Redesigning a minibinder for a DUF3375 protein

The target is a DUF3375 domain-containing protein from Gammaproteobacteria, and the sequence used here may be just one domain of it. The binding site is mostly helical, with hydrophobic side chains among arginines and acidic residues, plus a short stretch of strand and loop.

Target sequence: MSTGQRLREVKEDINRIERFLPVMKRVLTMLRVEIRSYQERISDLEQNQQQLDQRWQARGDHALGKTIEASLEAEVLTRPENIVGVDIEEVKAVKAHCRLSQVMVCQSAASAALTDLAIERLQVAERLRIERQNVVRLEDAEEEFVFLINGSEQVRLPPLREELARLARAMDEENGMAATIARLLREREADKHQELETWPLLG

Starting minibinder, 74 residues: MKTDPERAGSIFQYISNIGRLSPAARKAVADGLAILADQYPNERFRRKVEKVKDRFIEEFEEARQEMLDFFDDL

Computed backbone of the complex, before any changes:
Amino acid sequence: MSTGQRLREVKEDINRIERFLPVMKRVLTMLRVEIRSYQERISDLEQNQQQLDQRWQARGDHALGKTIEASLEAEVLTRPENIVGVDIEEVKAVKAHCRLSQVMVCQSAASAALTDLAIERLQVAERLRIERQNVVRLEDAEEEFVFLINGSEQVRLPPLREELARLARAMDEENGMAATIARLLREREADKHQELETWPLLG
Amino acid sequence: MKTDPERAGSIFQYISNIGRLSPAARKAVADGLAILADQYPNERFRRKVEKVKDRFIEEFEEARQEMLDFFDDL
Repeated sequence: MSTGQRLREVKEDINRIERFLPVMKRVLTMLRVEIRSYQERISDLEQNQQQLDQRWQARGDHALGKTIEASLEAEVLTRPENIVGVDIEEVKAVKAHCRLSQVMVCQSAASAALTDLAIERLQVAERLRIERQNVVRLEDAEEEFVFLINGSEQVRLPPLREELARLARAMDEENGMAATIARLLREREADKHQELETWPLLG
Repeated sequence: MKTDPERAGSIFQYISNIGRLSPAARKAVADGLAILADQYPNERFRRKVEKVKDRFIEEFEEARQEMLDFFDDL
């Protein structure tokens, strides 16, 4: 491979990385904003869970509460979303019901209130589970983007820039030598024309 | 840290999803794939990237799927 061909290849590699890095750094910034937003959702849900847990511990019928909890069923309805290139499951709703709805123990106002509380607690727990999974997916992507950006900027670019400088110097030396040779050849040609103009006829 | 095949595939999946969101980002996907090919020393991968790299502008979904299939075979 010629010095000129290698020089062009190294320049293109550098240009590619220098075009790519600003785009990926902007994407990473946007991803970090989204991660913080989802972490805030989790914090709000955790606070809600704490309040519900306090009400649950203060309940007057602990045996019924345990029976209700064991009888709950939940369905989490999600929609796939793409957040800055990352696929997550956005929670639309958590539907929950108690299997004991046909059992007479859920007919009083007190048992209905306890059932509603148990349902709320399950809904918050399921939202937390899904949102925590979403944050993990976003954080995994962040790690991969950081790895690529750091690798390109700190591992790839410095050797490429050093090689560019080396090739540029070698190219200057080749061009200088070619220019010297070309000058010497023009001087030889000028000498030939001068000789032909002044050369006596030989016989 | 050196790039391994699974990490290159994971990073490409994320980058290519950005190109699906915005046609203007398709050039960045191609640039990113070329960068990954330089970081991952594998002749099959380099040859595959050379075959597909110019198709990310006009044949994006076909090129994307071809690369995803390639990573699945690694």

At the start, the binder's first helix sets R7, I11 and Y14 against the target surface around E144. Its second helix brings D31 and I35 to the target's R16 and F20.

Every structure and binding change here comes from a computer model that rates predicted interfaces, and none is measured. Each mutant is built on, and compared with, the best design so far, called the template.

1. K48F is predicted to weaken binding greatly. Binder K48, in the third helix, has no consistent contact with the target, yet with phenylalanine there the binder cannot be placed reliably. The contacts do not explain this, and the template stays.

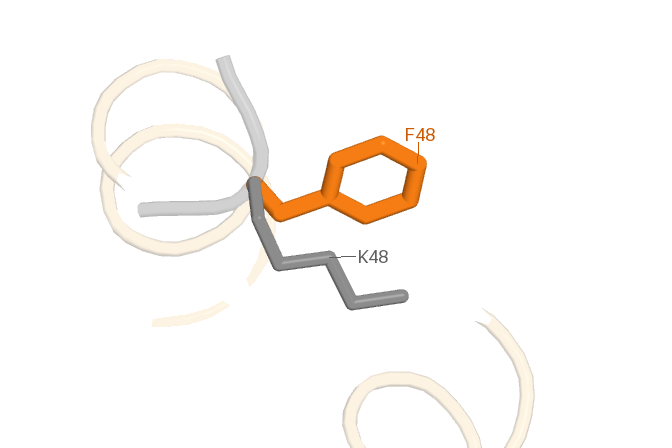
K48F overlaid on the template's pose, with the old side chain gray and the new one orange; target residues, blue when drawn, are too distant to appear. Throughout, dashed lines are the polar contacts of just the one model drawn; some don't hold up in repeat predictions, and the text doesn't count them.

2. Q39L brings a large predicted loss. In the binder's second helix, Q39 rests against target R156, while the mutant has no dependable bound arrangement. A polar amide may suit that charged neighbor better than leucine does.

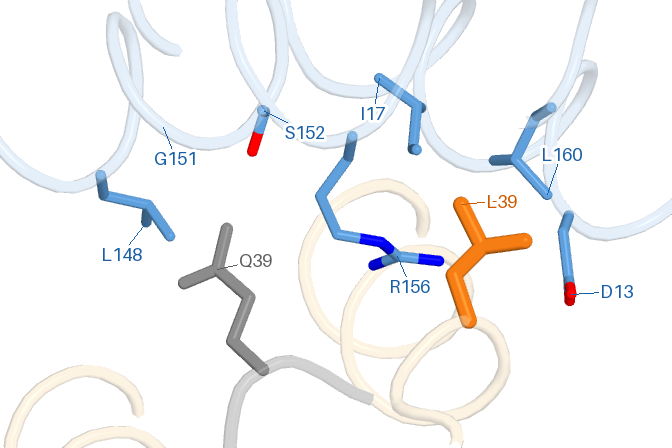
Q39L overlaid on the template's pose, with target residues including S152 and R156.

3. K2R/D31G/I35V is far inferior by the score. Binder D31 forms a salt bridge with target R19, and binder I35 packs against target R16, I17 and F20; K2 makes no lasting contact. The mutant's placement is uncertain. Glycine removes the charge and can loosen a helix, and valine offers less packing surface, so either could contribute.

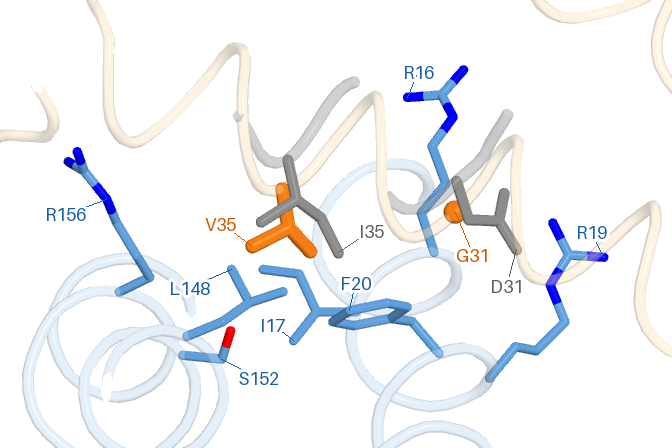
D31G and I35V near target R16, I17, R19 and F20.

4. K2Y/Y14F/D38W is predicted to weaken binding sharply. Binder Y14 lies against target V86, A141, E144 and F145, and binder D38 pairs with target R156, though close to the like-charged D13. The replacements remove a hydroxyl and that salt bridge, besides changing a loop residue. No clear docking emerges, and the blame cannot be divided.

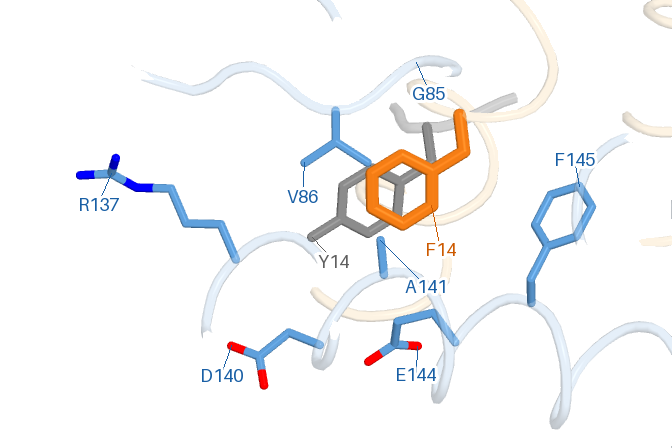
Y14F among target V86, A141, E144 and F145.

5. R7L/Y14F/G32I gives a large predicted loss. Leucine cannot keep binder R7's salt bridge to target E144, and position 14 again loses its hydroxyl. Binder G32 only grazes target F20, where isoleucine might crowd the interface. With no reliable model of the complex, that remains a guess.

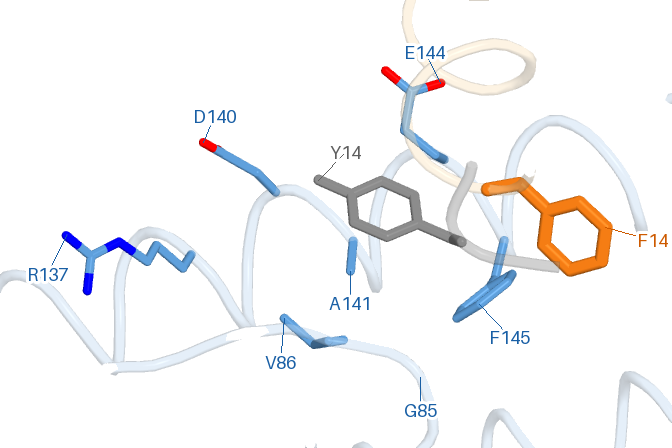
Y14F overlaid on the template's pose, beside target V86, A141, E144 and F145.

6. By the score, Q13L/R20E/K27A is far inferior. Binder Q13 and R20, in the first helix, have no stable target partners, and binder K27 lies against the similarly positive target R19. Alanine should ease that repulsion but gives up packing. The mutant finds no convincing placement, for reasons the contacts leave unclear.

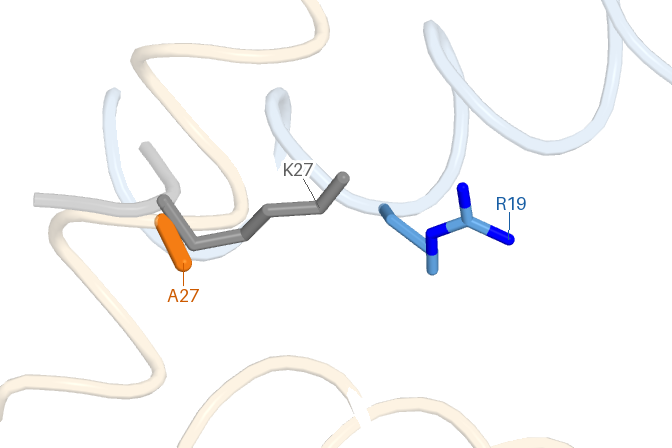
K27A beside target R19.

7. R7E/I35T/L36I is predicted to weaken binding greatly. Binder R7's attraction to target E144 would become repulsion, and threonine puts a smaller, polar group where binder I35 meets target I17 and F20. Binder L36 only brushes target L148. The first two replacements look the likelier causes, though the mutant's docking is uncertain.

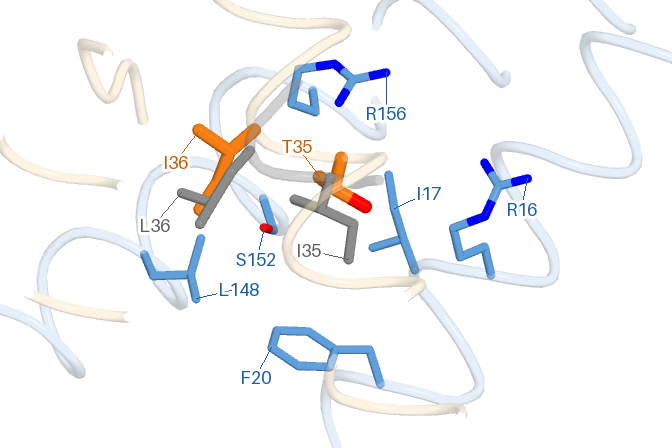
I35T and L36I overlaid on the template's pose, near target I17, F20 and L148.

8. A large predicted loss follows R7M/S10P/L21A. All three sit in the binder's first helix. Methionine drops the salt bridge to target E144, alanine shortens the side chain that reaches target N82, and proline may distort the helix where serine skims E144. The complex is too uncertain to show new contacts.

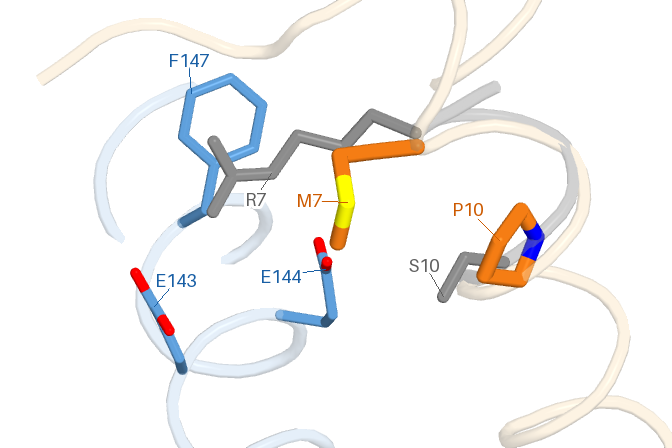
R7M and S10P overlaid on the template's pose, with target E143, E144 and F147.

9. I18L/A28T/A34M is predicted to strengthen binding and becomes the template. Binder L18 keeps the contact with target V27 and adds V84. Position 28 shifts from target V23 to F20, and M34 lies against target R16 as alanine did. Elsewhere, binder N17 gains hydrogen bonds to target N82 and D87, and binder D31 gains a salt bridge to target R16. The reshaped side chains may seat both helices more snugly, but no single replacement can take the credit.

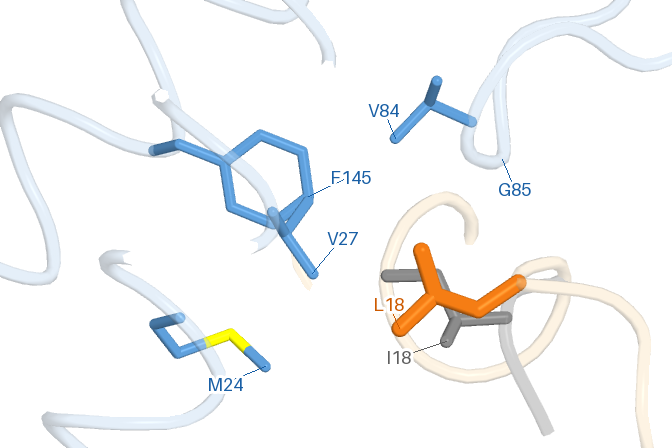
I18L among target M24, V27, V84, G85 and F145.

10. K2R/Y14R/L18M is far inferior by the score. In the new template, binder K2 forms a salt bridge with target E144, which R2 fails to keep. Binder R14 still touches target A141 and F145 but trades V86 and E144 for G85, and M18 moves from target V27 and V84 to V23. Binder N17 loses its hydrogen bonds to target N82, G85 and D87. Together, these changes suggest that the first helix slips from its seat.

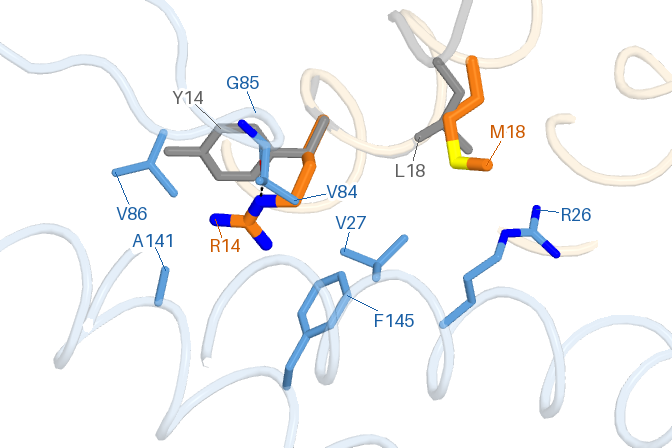
Y14R and L18M, with the template overlaid on the mutant's pose, near target V27, G85, A141 and F145.

11. G32A/M34D/N42P produces a large predicted loss. Alanine adds bulk where binder G32 grazes target F20, and proline constrains a binder loop position with no steady target contact. Aspartate could in principle pair with target R16, which M34 packs against, but the mutant has no trustworthy placement and the cause is unresolved.

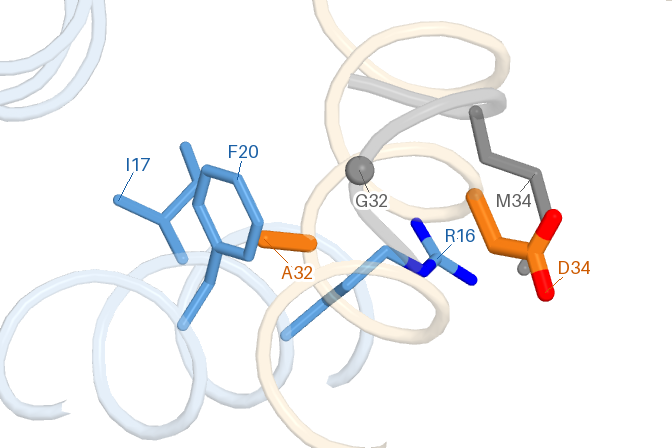
G32A and M34D overlaid on the template's pose, with target R16, I17 and F20.

12. R7K/I11L/L36V is predicted to weaken binding severely. Binder R7 and I11 together cover target E144, F147 and L148, with binder L36 just reaching L148. Each replacement preserves charge or hydrophobicity, yet the docking becomes unreliable. Exact reach and shape may matter on this patch.

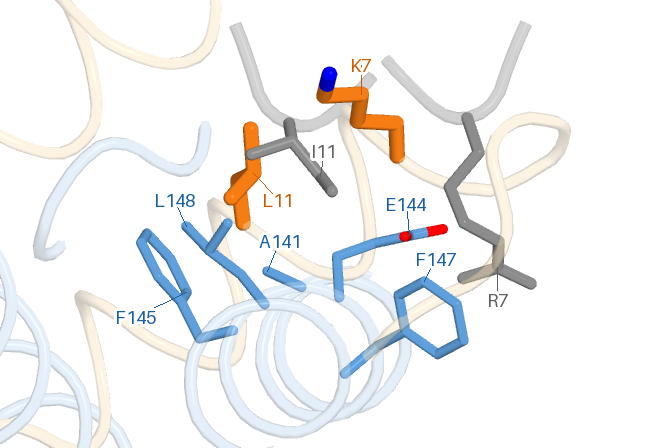
R7K and I11L overlaid on the template's pose, near target E144, F147 and L148.

13. Y14N/K27E/I35D is far inferior by the score. Glutamate at binder position 27 could attract target R19. However, asparagine removes the ring that meets target V86 and F145, and aspartate brings a charge to the target's hydrophobic I17 and F20. Those costs plausibly dominate, and no well-defined complex results.

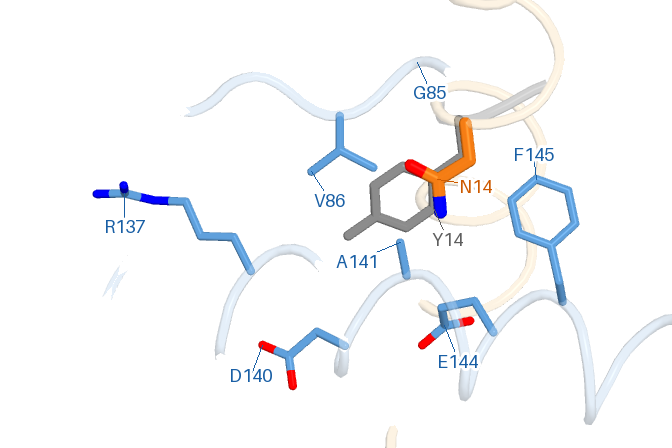
Y14N among target V86, A141, E144 and F145.

14. Y40F yields a predicted gain and is carried into the template. This binder loop residue packs against target F147 both before and after, so dropping the hydroxyl may simply suit a nonpolar neighbor. Binder L21 also picks up contact with target N82, while binder N17 loses its hydrogen bonds to N82 and binder I11 leaves target L148. The gain belongs to this one replacement, though these mixed shifts do not clearly explain it.

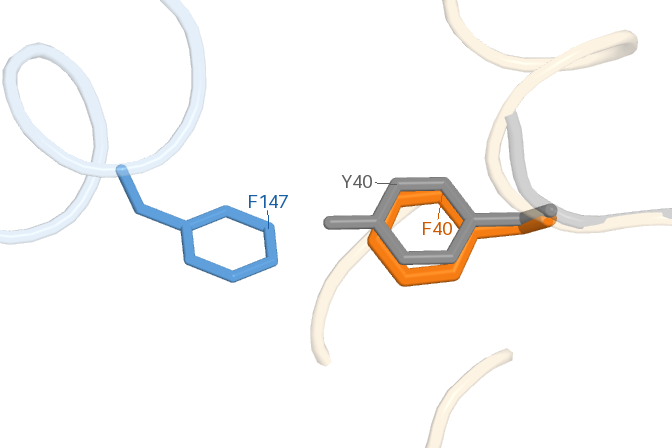
Y40F beside target F147.

15. K27Q is predicted to weaken binding. Glutamine removes the like-charge pairing of binder K27 with target R19, but makes only glancing contact itself. Relieving an apparent repulsion is not enough here, and the contacts do not show why lysine is preferred.

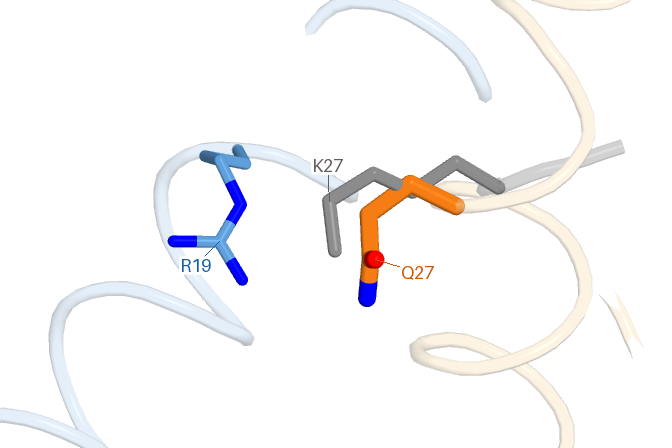
K27Q beside target R19.

16. V52N causes a large predicted loss. Binder V52, in the third helix, has no regular target contact, yet the mutant cannot be docked with confidence. Asparagine may disturb the binder's own fold, an inference the interface cannot confirm.

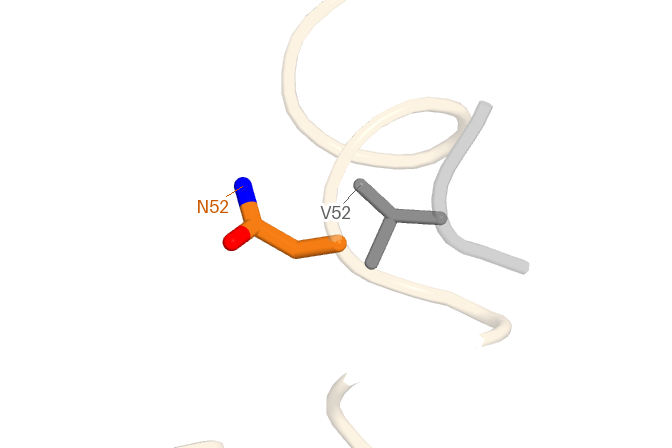
V52N overlaid on the template's pose, with no target residue near enough to draw.

17. E58T is about level with the template by the score and is not kept. Neither glutamate nor threonine at this binder loop position engages the target consistently, which fits the neutral outcome.

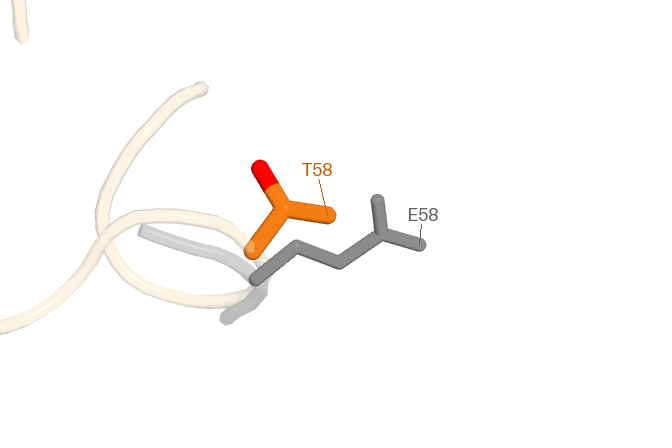
E58T, with no target residue near enough to draw.

18. V49A leaves predicted binding essentially unchanged, so the template stands. Neither side chain at this third-helix position holds a target contact. Elsewhere, binder D31 gains packing against target F20 and binder K53 approaches the like-charged target R16, with no evident net effect.

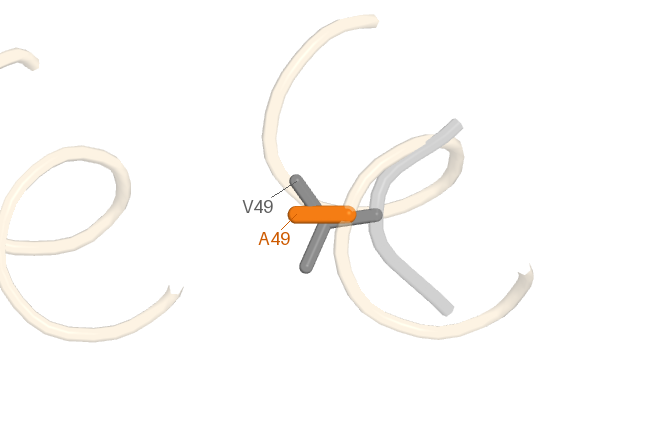
V49A, with the target too distant to appear.

The best design overall is mutant 14, which carries I18L/A28T/A34M/Y40F. It is far superior to the start by the score, and its interface is predicted with confidence.

Final sequence: MKTDPERAGSIFQYISNLGRLSPAARKTVADGLMILADQFPNERFRRKVEKVKDRFIEEFEEARQEMLDFFDDL

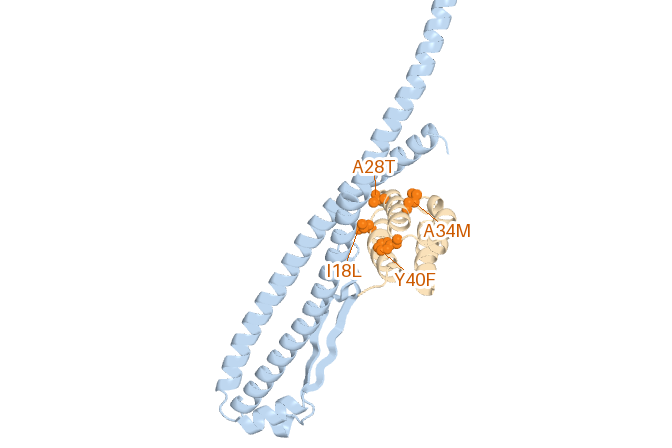
The final complex, with the target pale blue, the binder pale orange and the I18L/A28T/A34M/Y40F side chains as orange spheres.

So what does this target want? Along the binder's first helix, the predictions favor arginine at 7 to pair with target E144, helped by lysine at loop position 2. They also favor isoleucine at 11 against target E144 and F147, tyrosine at 14 against V86 and F145, asparagine at 17 to hydrogen-bond with the G85 backbone, and leucines at 18 and 21 against V27 and N82.

Along the second helix, they favor aspartates at 31 and 38 for the target's R16, R19 and R156, along with lysine at 27. Binder T28, M34 and I35 cover the patch formed by target R16, I17, F20 and V23. Just beyond, phenylalanine at 40 is preferred to tyrosine against target F147.

The predictions disfavor removing the salt bridges, putting polar or smaller residues at 35, losing the ring at 14 and adding proline to the first helix, although these lessons all come from combined replacements. Single replacements warn against leucine at 39 and glutamine at 27, while K48F and V52N show that positions outside the interface can also cost a great deal of predicted binding.